The surface our binder covers is a mostly hydrophobic patch, formed by one helix and the loops beside it, with exposed phenylalanines and a scattering of charged side chains. It belongs to a response regulatory domain-containing protein from Bacteroidales.

Here is the target sequence: MEAAPNWSGKIILVVEDDKFTSFIIQNFLQKTQATIYSASNGEQAVELALKHQPDVILMDIKMPGISGIEATQRIREYMPNTIIIAQTAFVSETDKANAINAGCNEFITKPLSSEKVLGTIARYL

And here is the starting design, a 64-residue minibinder: MSSEEEEFRRAFDASIDQYDKELREEYKEEGFSEEEIRRKIDKFRKQFYKVFEELLEDMEEREQ

Structure prediction before any mutation:
């Protein structure tokens, strides 16, 4: 088994309203030494992004309240270069277009294996 | 241990059931037939179980 990447000094924000999915993602990131923040809704995602200036945001686009699309738009008003990776269980062409137009760098599908999480993030770190 | 394992399984069950519900809503809005929706949901559930197995293996490995 290849060793996990070393992202010491990097900050990753996980935005996910489903607690189990959030736990899965954080578990896969645990070996990387990255500093991990977790948000369970779009408002919290914006707050933590602005406060902590993460290097990468894993953004669930389908959330109650403000969506990941709106959260992305708000974050982009202040952070034009932060890497934002959209995640969703349902993939429609409309959602892809909305995510890209809002400023997401990439779009991945749930469920998220360690290979998807680590492999996708590694392209930007 | 048994209490923690039971809580973990409940979290998995709740999570997959919620995705199931949300995906069915989305597929209905897109106009997929009930049979197509059932097949898509079955595929999603199988994939989610595989991720759950990966998680369990990671947790077991760390305990060694």
């Amino acid at each position: 088994m290849e060793a996990a990447p070393n992202w010491s000094g990097k900050i990753i924000l996980v935005v996910e309203d489903d607690k189990f999915t959030s736990f899965i993602i954080q578990n896969f990131l645990q070996k990387t030494q990255a500093t991990i923040y977790s948000a369970s809704n779009g408002e919290q995602a914006v707050e933590l992004a602005l406060k902590h200036q993460p290097d990468v945001i894993l953004m669930d686009i389908k959330m109650p309240g403000i969506s990941g699309i709106e959260a992305t738009q708000r974050i982009r008003e202040y952070m034009p270069n932060t890497i934002i990776i959209a995640q969703t269980a349902f993939v429609s062409e409309t959602d892809k277009a909305n995510a890209i137009n809002a400023g997401c760098n990439e779009f991945i599908t749930k469920p998220l294996s360690s290979e998807k999480v680590l492999g996708t993030i590694a392209r930007y770190l | 241990m048994s209490s923690e394992e039971e809580e973990f399984r409940r979290a998995f069950d709740a999570s997959i059931d919620q995705y199931d519900k949300e995906l069915r809503e989305e597929y209905k809005e897109e106009g997929f037939s009930e049979e197509e929706i059932r097949r898509k949901i079955d595929k999603f559930r199988k994939q989610f179980y595989k991720v759950f197995e990966e998680l369990l293996e990671d947790m077991e490995e760390r305990e060694q």

Every structure and binding effect we discuss is computed, and none is measured.

The binder lays two helices across the patch. Its first runs from the target's Phe20 and Phe23, past Asp18 and Lys110, to the loop carrying Phe90. Its second returns over the target's Pro111 toward Ile24, Asn27 and Phe28. We compare each candidate with the working design, meaning the best one so far.

We begin with Val51→Ile in the second helix, where valine nestles among the target's Ile24, Phe28, Pro111, Leu112 and Ser113. Predicted affinity falls. Of those partners, isoleucine keeps only Pro111 and Ser113, and the binder's Glu54 loses its hold on the target's Phe28 and Ser114 backbone. In these surroundings, the extra carbon may be hard to accommodate.

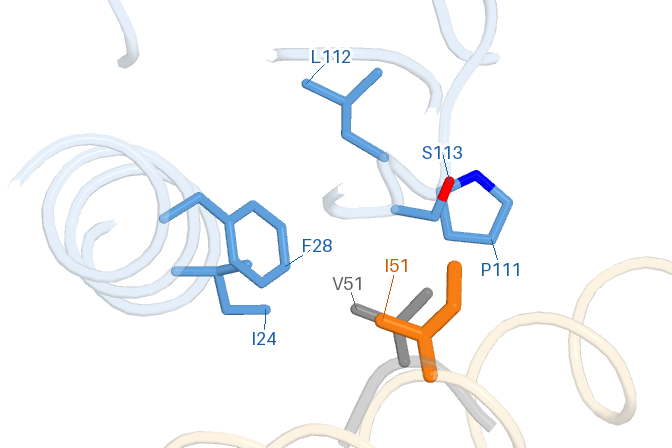
Val51→Ile beside target Ile24, Phe28 and Pro111, with the old side chain gray, the new one orange and target residues blue. In every panel, a dashed line is a polar contact in that particular model; some don't hold up in repeat predictions, and the text doesn't count them.

The next candidate combines Phe12→His, Val51→Ile and Leu55→Val. Phe12 rests on the target's Phe20, Val51 sits as before, and Leu55 touches target Phe20, Phe23 and Asn27. Predicted affinity rises, and this becomes the working design. His12 stays on target Phe20, Ile51 now also reaches target Ile24 and Leu112, and Val55 meets target Ile24, Asn27 and Phe28. Perhaps the smaller residue at 55 makes room for isoleucine one turn away.

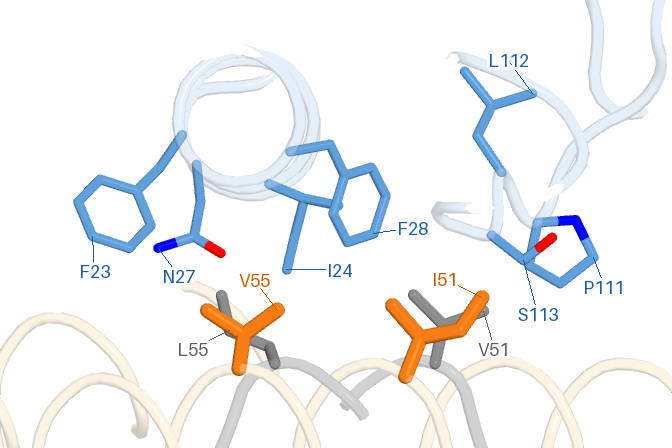
Val51→Ile and Leu55→Val among target Ile24, Asn27, Phe28 and Pro111.

Now comes His12→Phe, a reversion in the first helix, where histidine lies against the target's Phe20. Predicted affinity is about the same, so His12 stays. Phenylalanine touches the same ring, and either side chain seems to serve. The preceding gain therefore probably comes from pairing Val55 with Ile51.

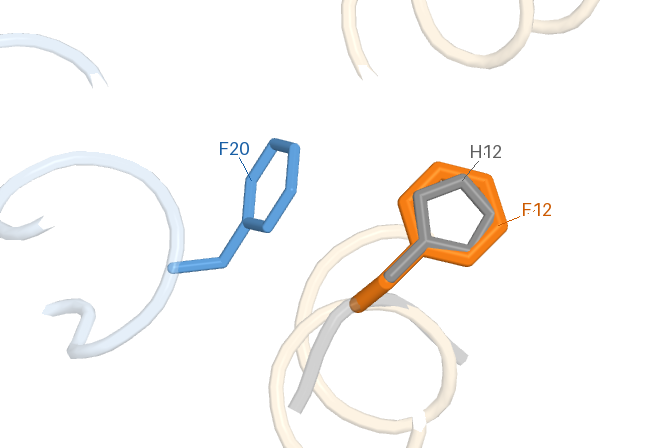
His12→Phe against target Phe20.

Next door, Ala11→Leu replaces a methyl group that also touches the target's Phe20. This candidate is predicted to bind better, and we carry it forward. Leucine keeps that contact and extends to the target's Lys19. Lysine has a long hydrocarbon stem beneath its charge, so the likely benefit is more buried nonpolar surface.

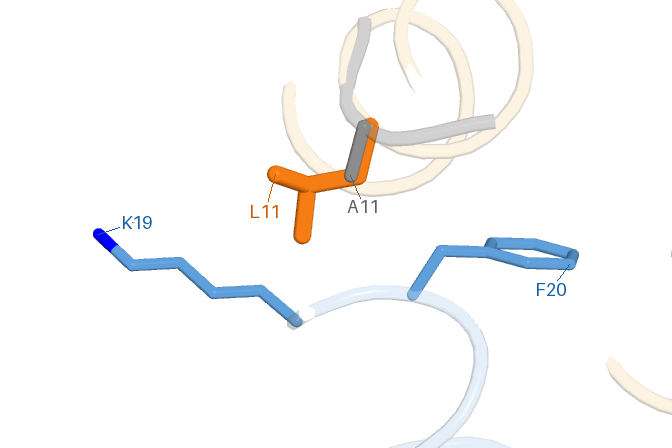
Ala11→Leu beside target Lys19 and Phe20.

Farther along the first helix is Glu26→Phe. The glutamate forms a salt bridge with the target's Lys62 and leans on its Phe90. Predicted affinity holds level, and we keep glutamate. The new ring meets target Phe90 and Ser92, but the salt bridge goes, and the binder's Tyr27 and Glu30 lose touch with that Phe90. Gains and losses plausibly cancel.

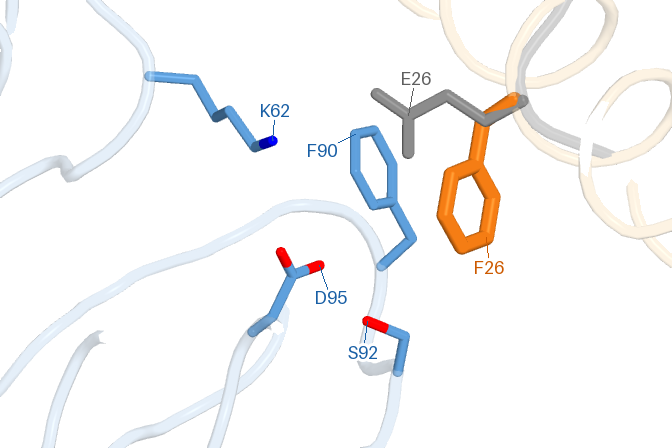
Glu26→Phe near target Lys62, Phe90 and Ser92.

Consider Val55→Asp. In the working design, this valine sits against the target's Phe23, Ile24, Asn27 and Phe28. Predicted affinity falls sharply. No reliable bound arrangement emerges, so we have no new contacts to read. A carboxylate is costly to strip of water, and this largely nonpolar site probably offers little in return.

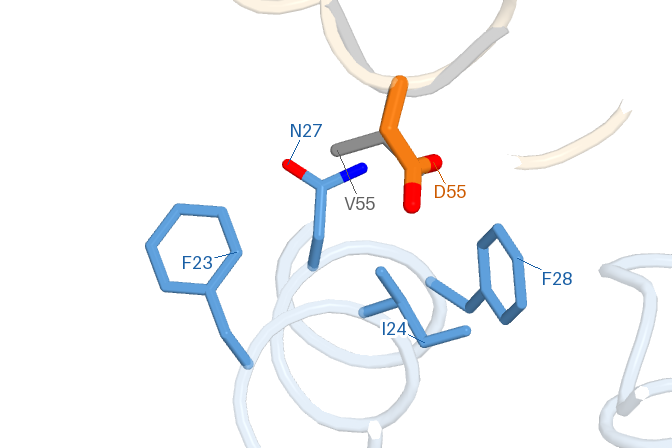
Val55→Asp laid onto the earlier design's pose, by target Phe23, Ile24, Asn27 and Phe28.

Glu30→Phe, Phe44→Leu and Arg62→Leu arrive together. Glu30 touches the target's Phe90; in the second helix, Phe44 spans target Ala89, Lys110 and Pro111, while Arg62 grazes target Asn27 and Gln30. The candidate is predicted to bind far worse. Phe30 stays on target Phe90 and Leu62 brushes target Gln30, but Leu44 retains only the proline, and several first-helix contacts disappear. Losing the ring that bridges the target's loops is a plausible cause, though it is not isolated here.

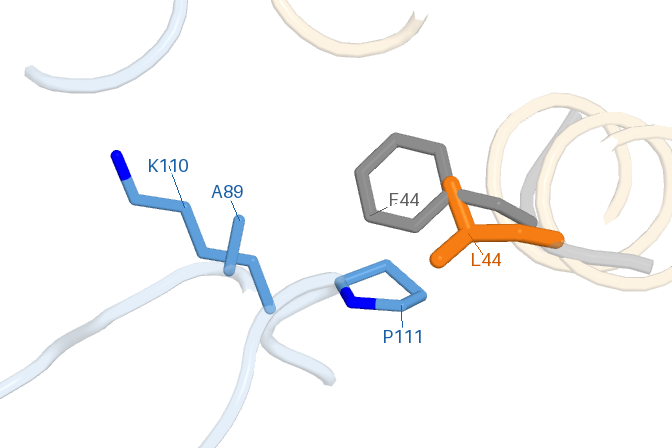
Phe44→Leu beside target Ala89, Lys110 and Pro111.

Back in the first helix, we have Tyr19→Leu, Leu23→Glu and Glu26→Ala. Tyr19 hydrogen-bonds to the target's Thr21 and Lys110, Leu23 covers target Ala89 and Phe90, and Glu26 pairs with target Lys62. Together, the changes are expected to hurt. Leu19 touches only target Phe20, Glu23 keeps only target Ala89, and Ala26 scarcely reaches that alanine. Lost polar bonds and poorer cover of the target's Phe90 could both contribute.

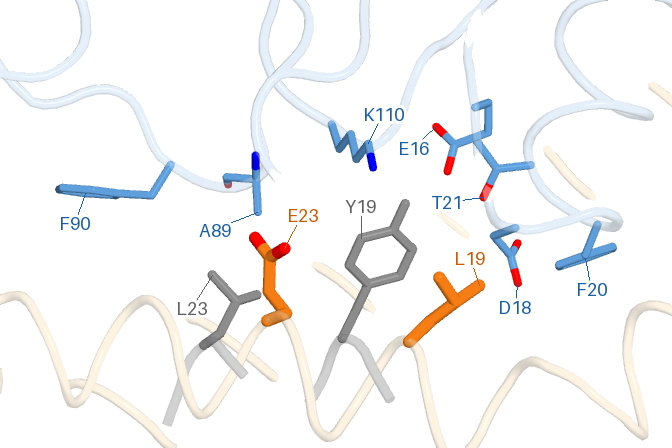
Tyr19→Leu and Leu23→Glu among target Phe20, Thr21, Ala89, Phe90 and Lys110.

Another candidate carries Leu11→Asp, Tyr27→Phe and Phe52→Val. Leu11 lies on the target's Lys19 and Phe20, Tyr27 on its Phe90, and Phe52 on its Phe20. Predicted affinity falls a long way. Phe27 and Val52 keep their partners, whereas Asp11 only skims target Phe20. A charge at 11 and a smaller residue at 52 may both leave that ring less well buried.

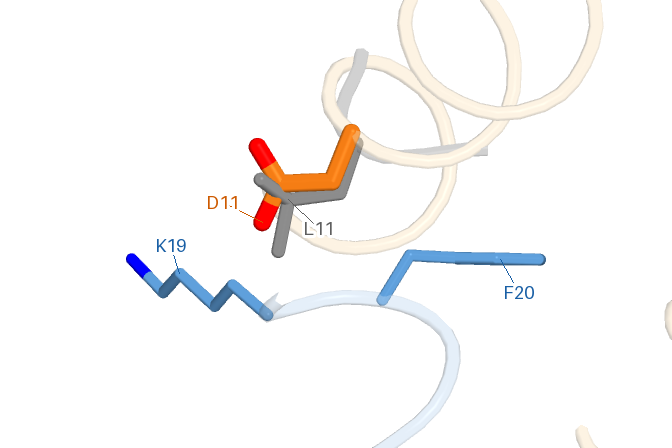
Leu11→Asp next to target Lys19 and Phe20.

Now take Gln18→Arg, Phe48→Gln and Phe52→Tyr. Gln18 has no lasting contact with the target, both phenylalanines touch target Phe20, and Phe48 also meets target Pro111. The combination is expected to help, and all three changes enter the working design. Gln48 and Tyr52 keep the same partners, Arg18 forms salt bridges with the target's Asp17 and Asp18, and the binder's Tyr19 settles against the latter. Complementing this acidic loop is an attractive explanation, but we cannot credit arginine alone.

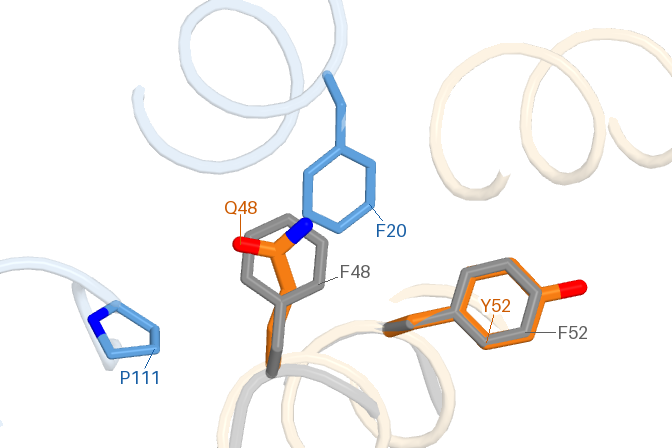
Phe48→Gln and Phe52→Tyr by target Phe20 and Pro111.

At the end of the first helix come Glu26→Phe, Lys28→Arg and Glu30→Lys. Both glutamates touch the target's Phe90, Glu26 also pairs with its Lys62, and Lys28 has no regular partner. Predicted affinity hardly moves, so the working design stands. Phe26 meets target Phe90 and Val91, Lys30 brushes target Ser92, and Arg28 stays free. New packing may offset the loss of the salt bridge and of Tyr19's hydrogen bond to target Thr21.

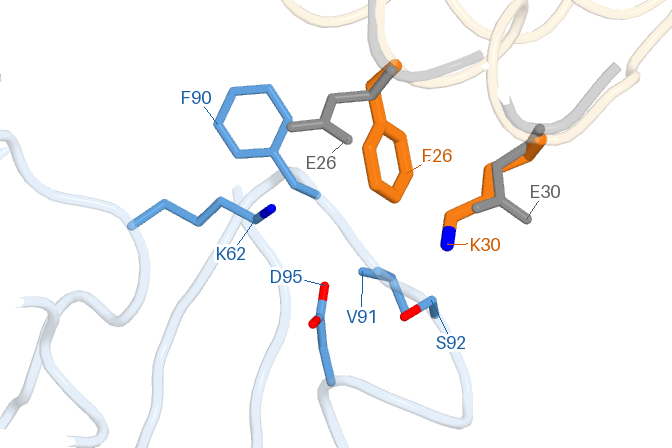
Glu26→Phe and Glu30→Lys near target Lys62, Phe90, Val91 and Ser92.

Glu30→Lys appears again, now with Lys40→Arg and Arg45→Lys in the second helix. Of the old residues, only Glu30 steadily touches the target, at Phe90. The candidate is predicted to bind about equally well and is not adopted. Lys30 hydrogen-bonds to the backbone of target Val91, while Tyr19 loses its bond to target Thr21, possibly an even trade. Positions 40 and 45 remain off the interface.

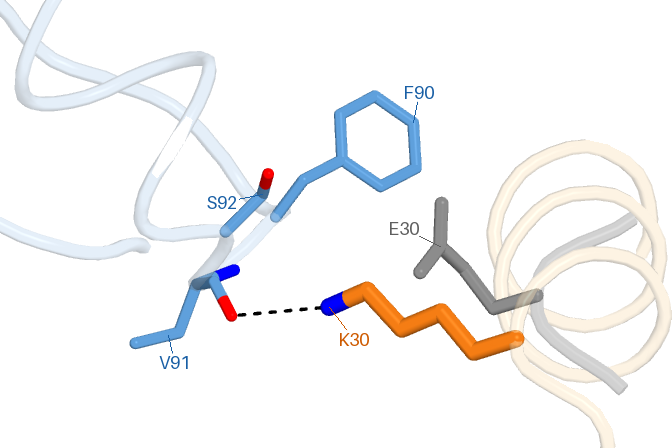
Glu30→Lys beside target Phe90, Val91 and Ser92.

Next are Leu11→Phe, Tyr19→Glu and Glu30→Val. Leu11 covers target Lys19 and Phe20, and Glu30 touches target Phe90. Tyr19, besides making its hydrogen bonds, fits among target Asp18, Ala89 and Lys110. Predicted affinity falls steeply. Glu19 forms a salt bridge with target Lys110, Phe11 keeps only target Phe20, and Val30 holds its predecessor's contact. The charge pair seems a poor substitute for tyrosine's packing, although the other changes may share the cost.

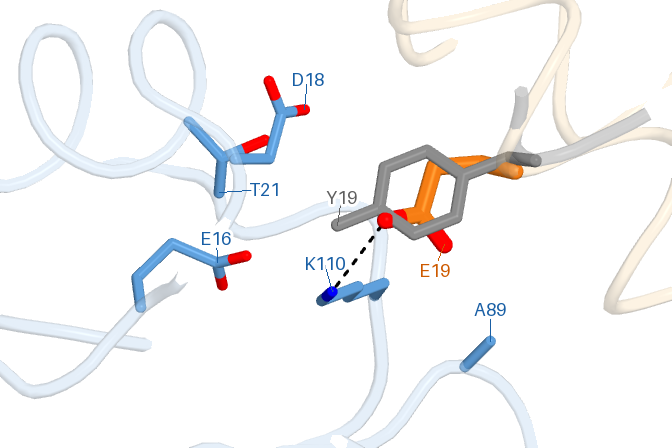
Tyr19→Glu among target Asp18, Thr21, Ala89 and Lys110.

Then we have Phe8→Arg, Tyr19→Phe and Tyr27→Phe. Early in the first helix, Phe8 lies across the target's Phe20, Phe23 and Ile24. Tyr19 bonds to target Thr21 and Lys110, and Tyr27 rests on target Phe90. This set is expected to hurt badly. Arg8 keeps only target Phe23, Phe19 touches target Lys110 without hydrogen bonding, and Phe27 retains its partner. Both the lost ring at 8 and the lost hydroxyl at 19 are reasonable suspects.

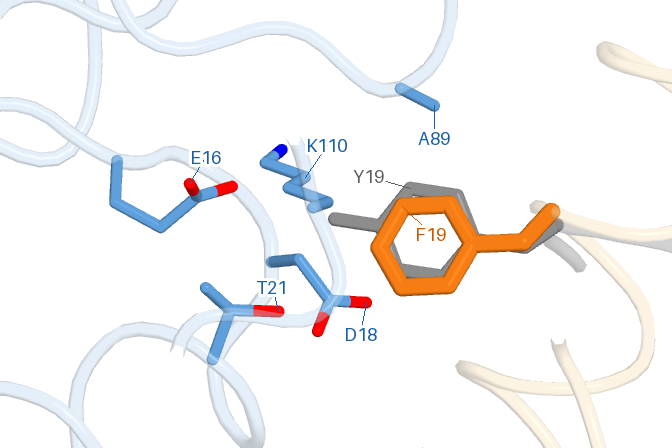
Tyr19→Phe with target Asp18, Thr21, Ala89 and Lys110.

Along the second helix, a candidate combines Phe44→Glu, Val55→Tyr and Met59→Val. Phe44 spans target Ala89, Lys110 and Pro111, Val55 sits against the target's helix around Ile24, and Met59 touches target Phe23. It is predicted to bind far worse, and cannot be placed on the target with confidence. Burying a charge at 44 or crowding the site at 55 might be responsible.

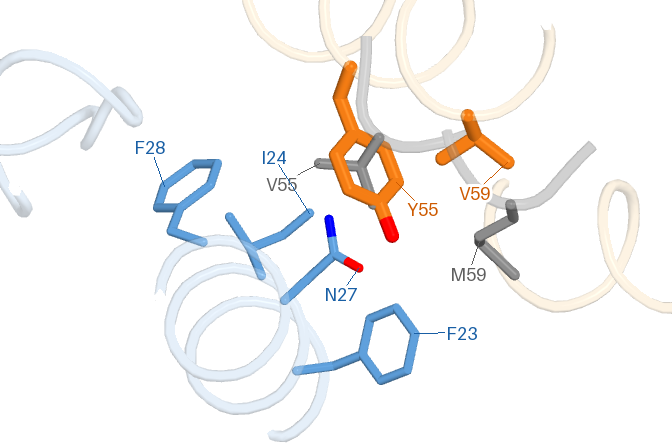
Val55→Tyr and Met59→Val by target Phe23, Ile24, Asn27 and Phe28.

Ser15→Thr comes with the reversions Gln48→Phe and Tyr52→Phe. All three old residues touch the target's Phe20; Ser15 also hydrogen-bonds to target Asp18, and Gln48 meets target Pro111. Predicted affinity falls. Those contacts survive and Thr15 presses on the aspartate, but Arg18 loses target Asp17, and Tyr19 loses target Asp18 and Ala89. The added methyl may disturb its neighbours, though the reversions could matter too.

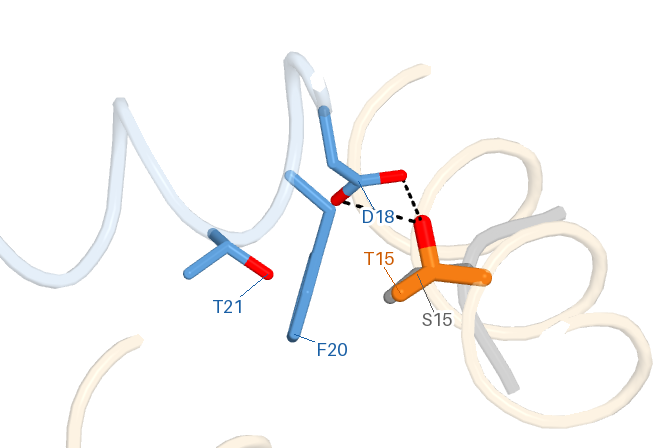
Ser15→Thr beside target Asp18, Phe20 and Thr21.

Now look at Ser15→Ala, Phe44→Met and Val55→His. The serine bonds to the target's Asp18, the phenylalanine bridges its Ala89 and Pro111 loops, and the valine fits against its helix. Predicted affinity falls greatly, and there is no trustworthy complex to inspect. Histidine may be too bulky and polar for position 55, but we cannot separate it from its companions.

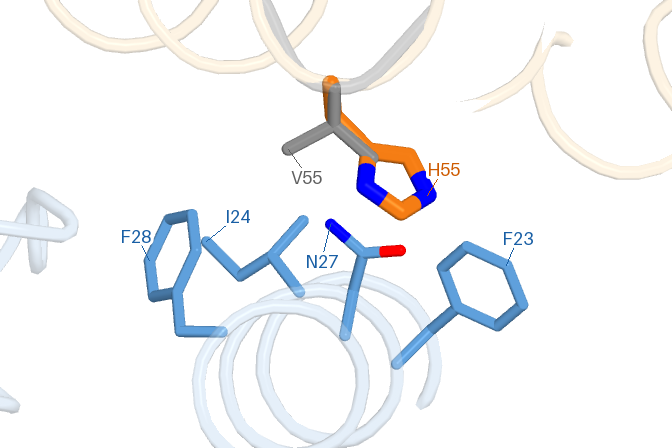
Val55→His laid onto the earlier design's pose, near target Phe23, Ile24, Asn27 and Phe28.

Ser15→Ala also appears alone, replacing the serine that bonds to target Asp18 and touches target Phe20. The change is expected to hurt, though less than the preceding trio. Alanine keeps the ring contact but cannot make the hydrogen bond, and the binder's Tyr19 and Phe44 both lose target Ala89. That suggests the small hydroxyl helps seat the surrounding interface.

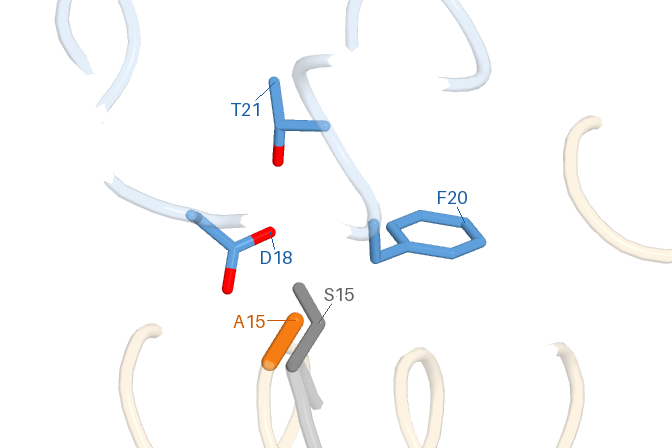
Ser15→Ala next to target Asp18, Phe20 and Thr21.

One turn along is Tyr19→Ile. The tyrosine lies among the target's Asp18, Ala89 and Lys110, bonding to its Thr21 and Lys110. This candidate is predicted to bind worse. Isoleucine only grazes target Ala89, and Arg18 loses its salt bridge to target Asp17. As with the other replacements here, what seems missing is a long ring tipped with a hydroxyl.

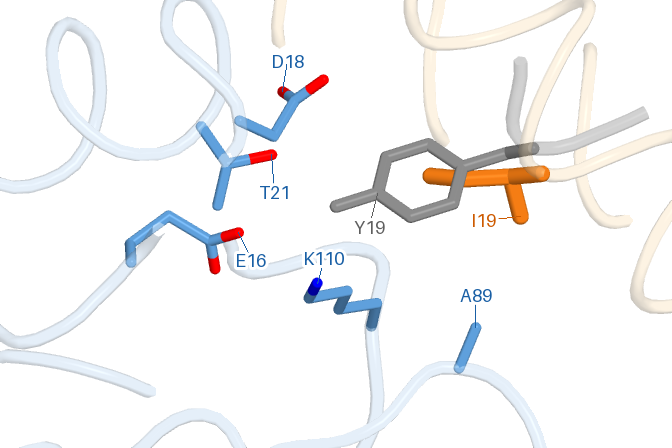
Tyr19→Ile among target Asp18, Thr21, Ala89 and Lys110.

The best design overall therefore carries Ala11→Leu, Phe12→His, Gln18→Arg, Phe48→Gln, Val51→Ile, Phe52→Tyr and Leu55→Val. It is predicted to bind far better than the start, with a confidently modelled interface.

Here is its sequence: MSSEEEEFRRLHDASIDRYDKELREEYKEEGFSEEEIRRKIDKFRKQQYKIYEEVLEDMEEREQ

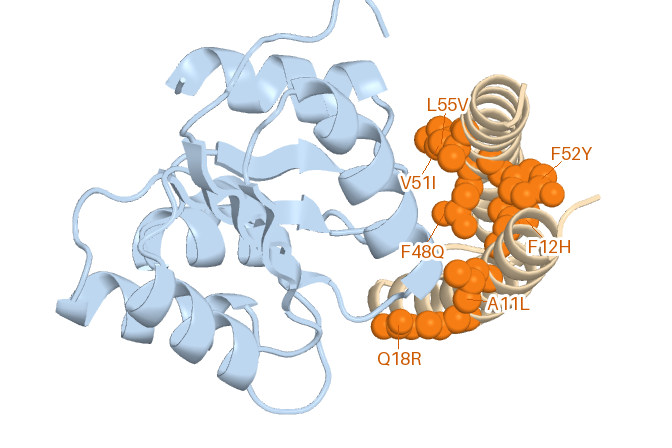
The whole final complex, with the target pale blue, the binder pale orange and side chains that differ from the start as orange spheres.

So what does this target want? The predictions favor nonpolar cover around its Phe20 and the adjoining helix, supplied by the binder's Phe8, Leu11 and a compact Val55 paired with Ile51. At the target's Asp17, Asp18, Thr21 and Lys110, they favor well-placed polar groups: the binder's small Ser15, its Tyr19 and probably its positively charged Arg18, which is only seen alongside Gln48 and Tyr52 in an improved design. Keeping an aromatic residue at binder position 44, between the target's loops, also appears favorable.

There is more freedom at binder position 12, which takes histidine or phenylalanine, and at 26 and 30, where new contacts leave predicted affinity level. The predictions argue against aspartate at 55, removing the hydroxyl at 15 and replacing Tyr19. Less certainly, because those changes come in groups, they also argue against bulky rings at 55 and charges at 8, 11 or 44.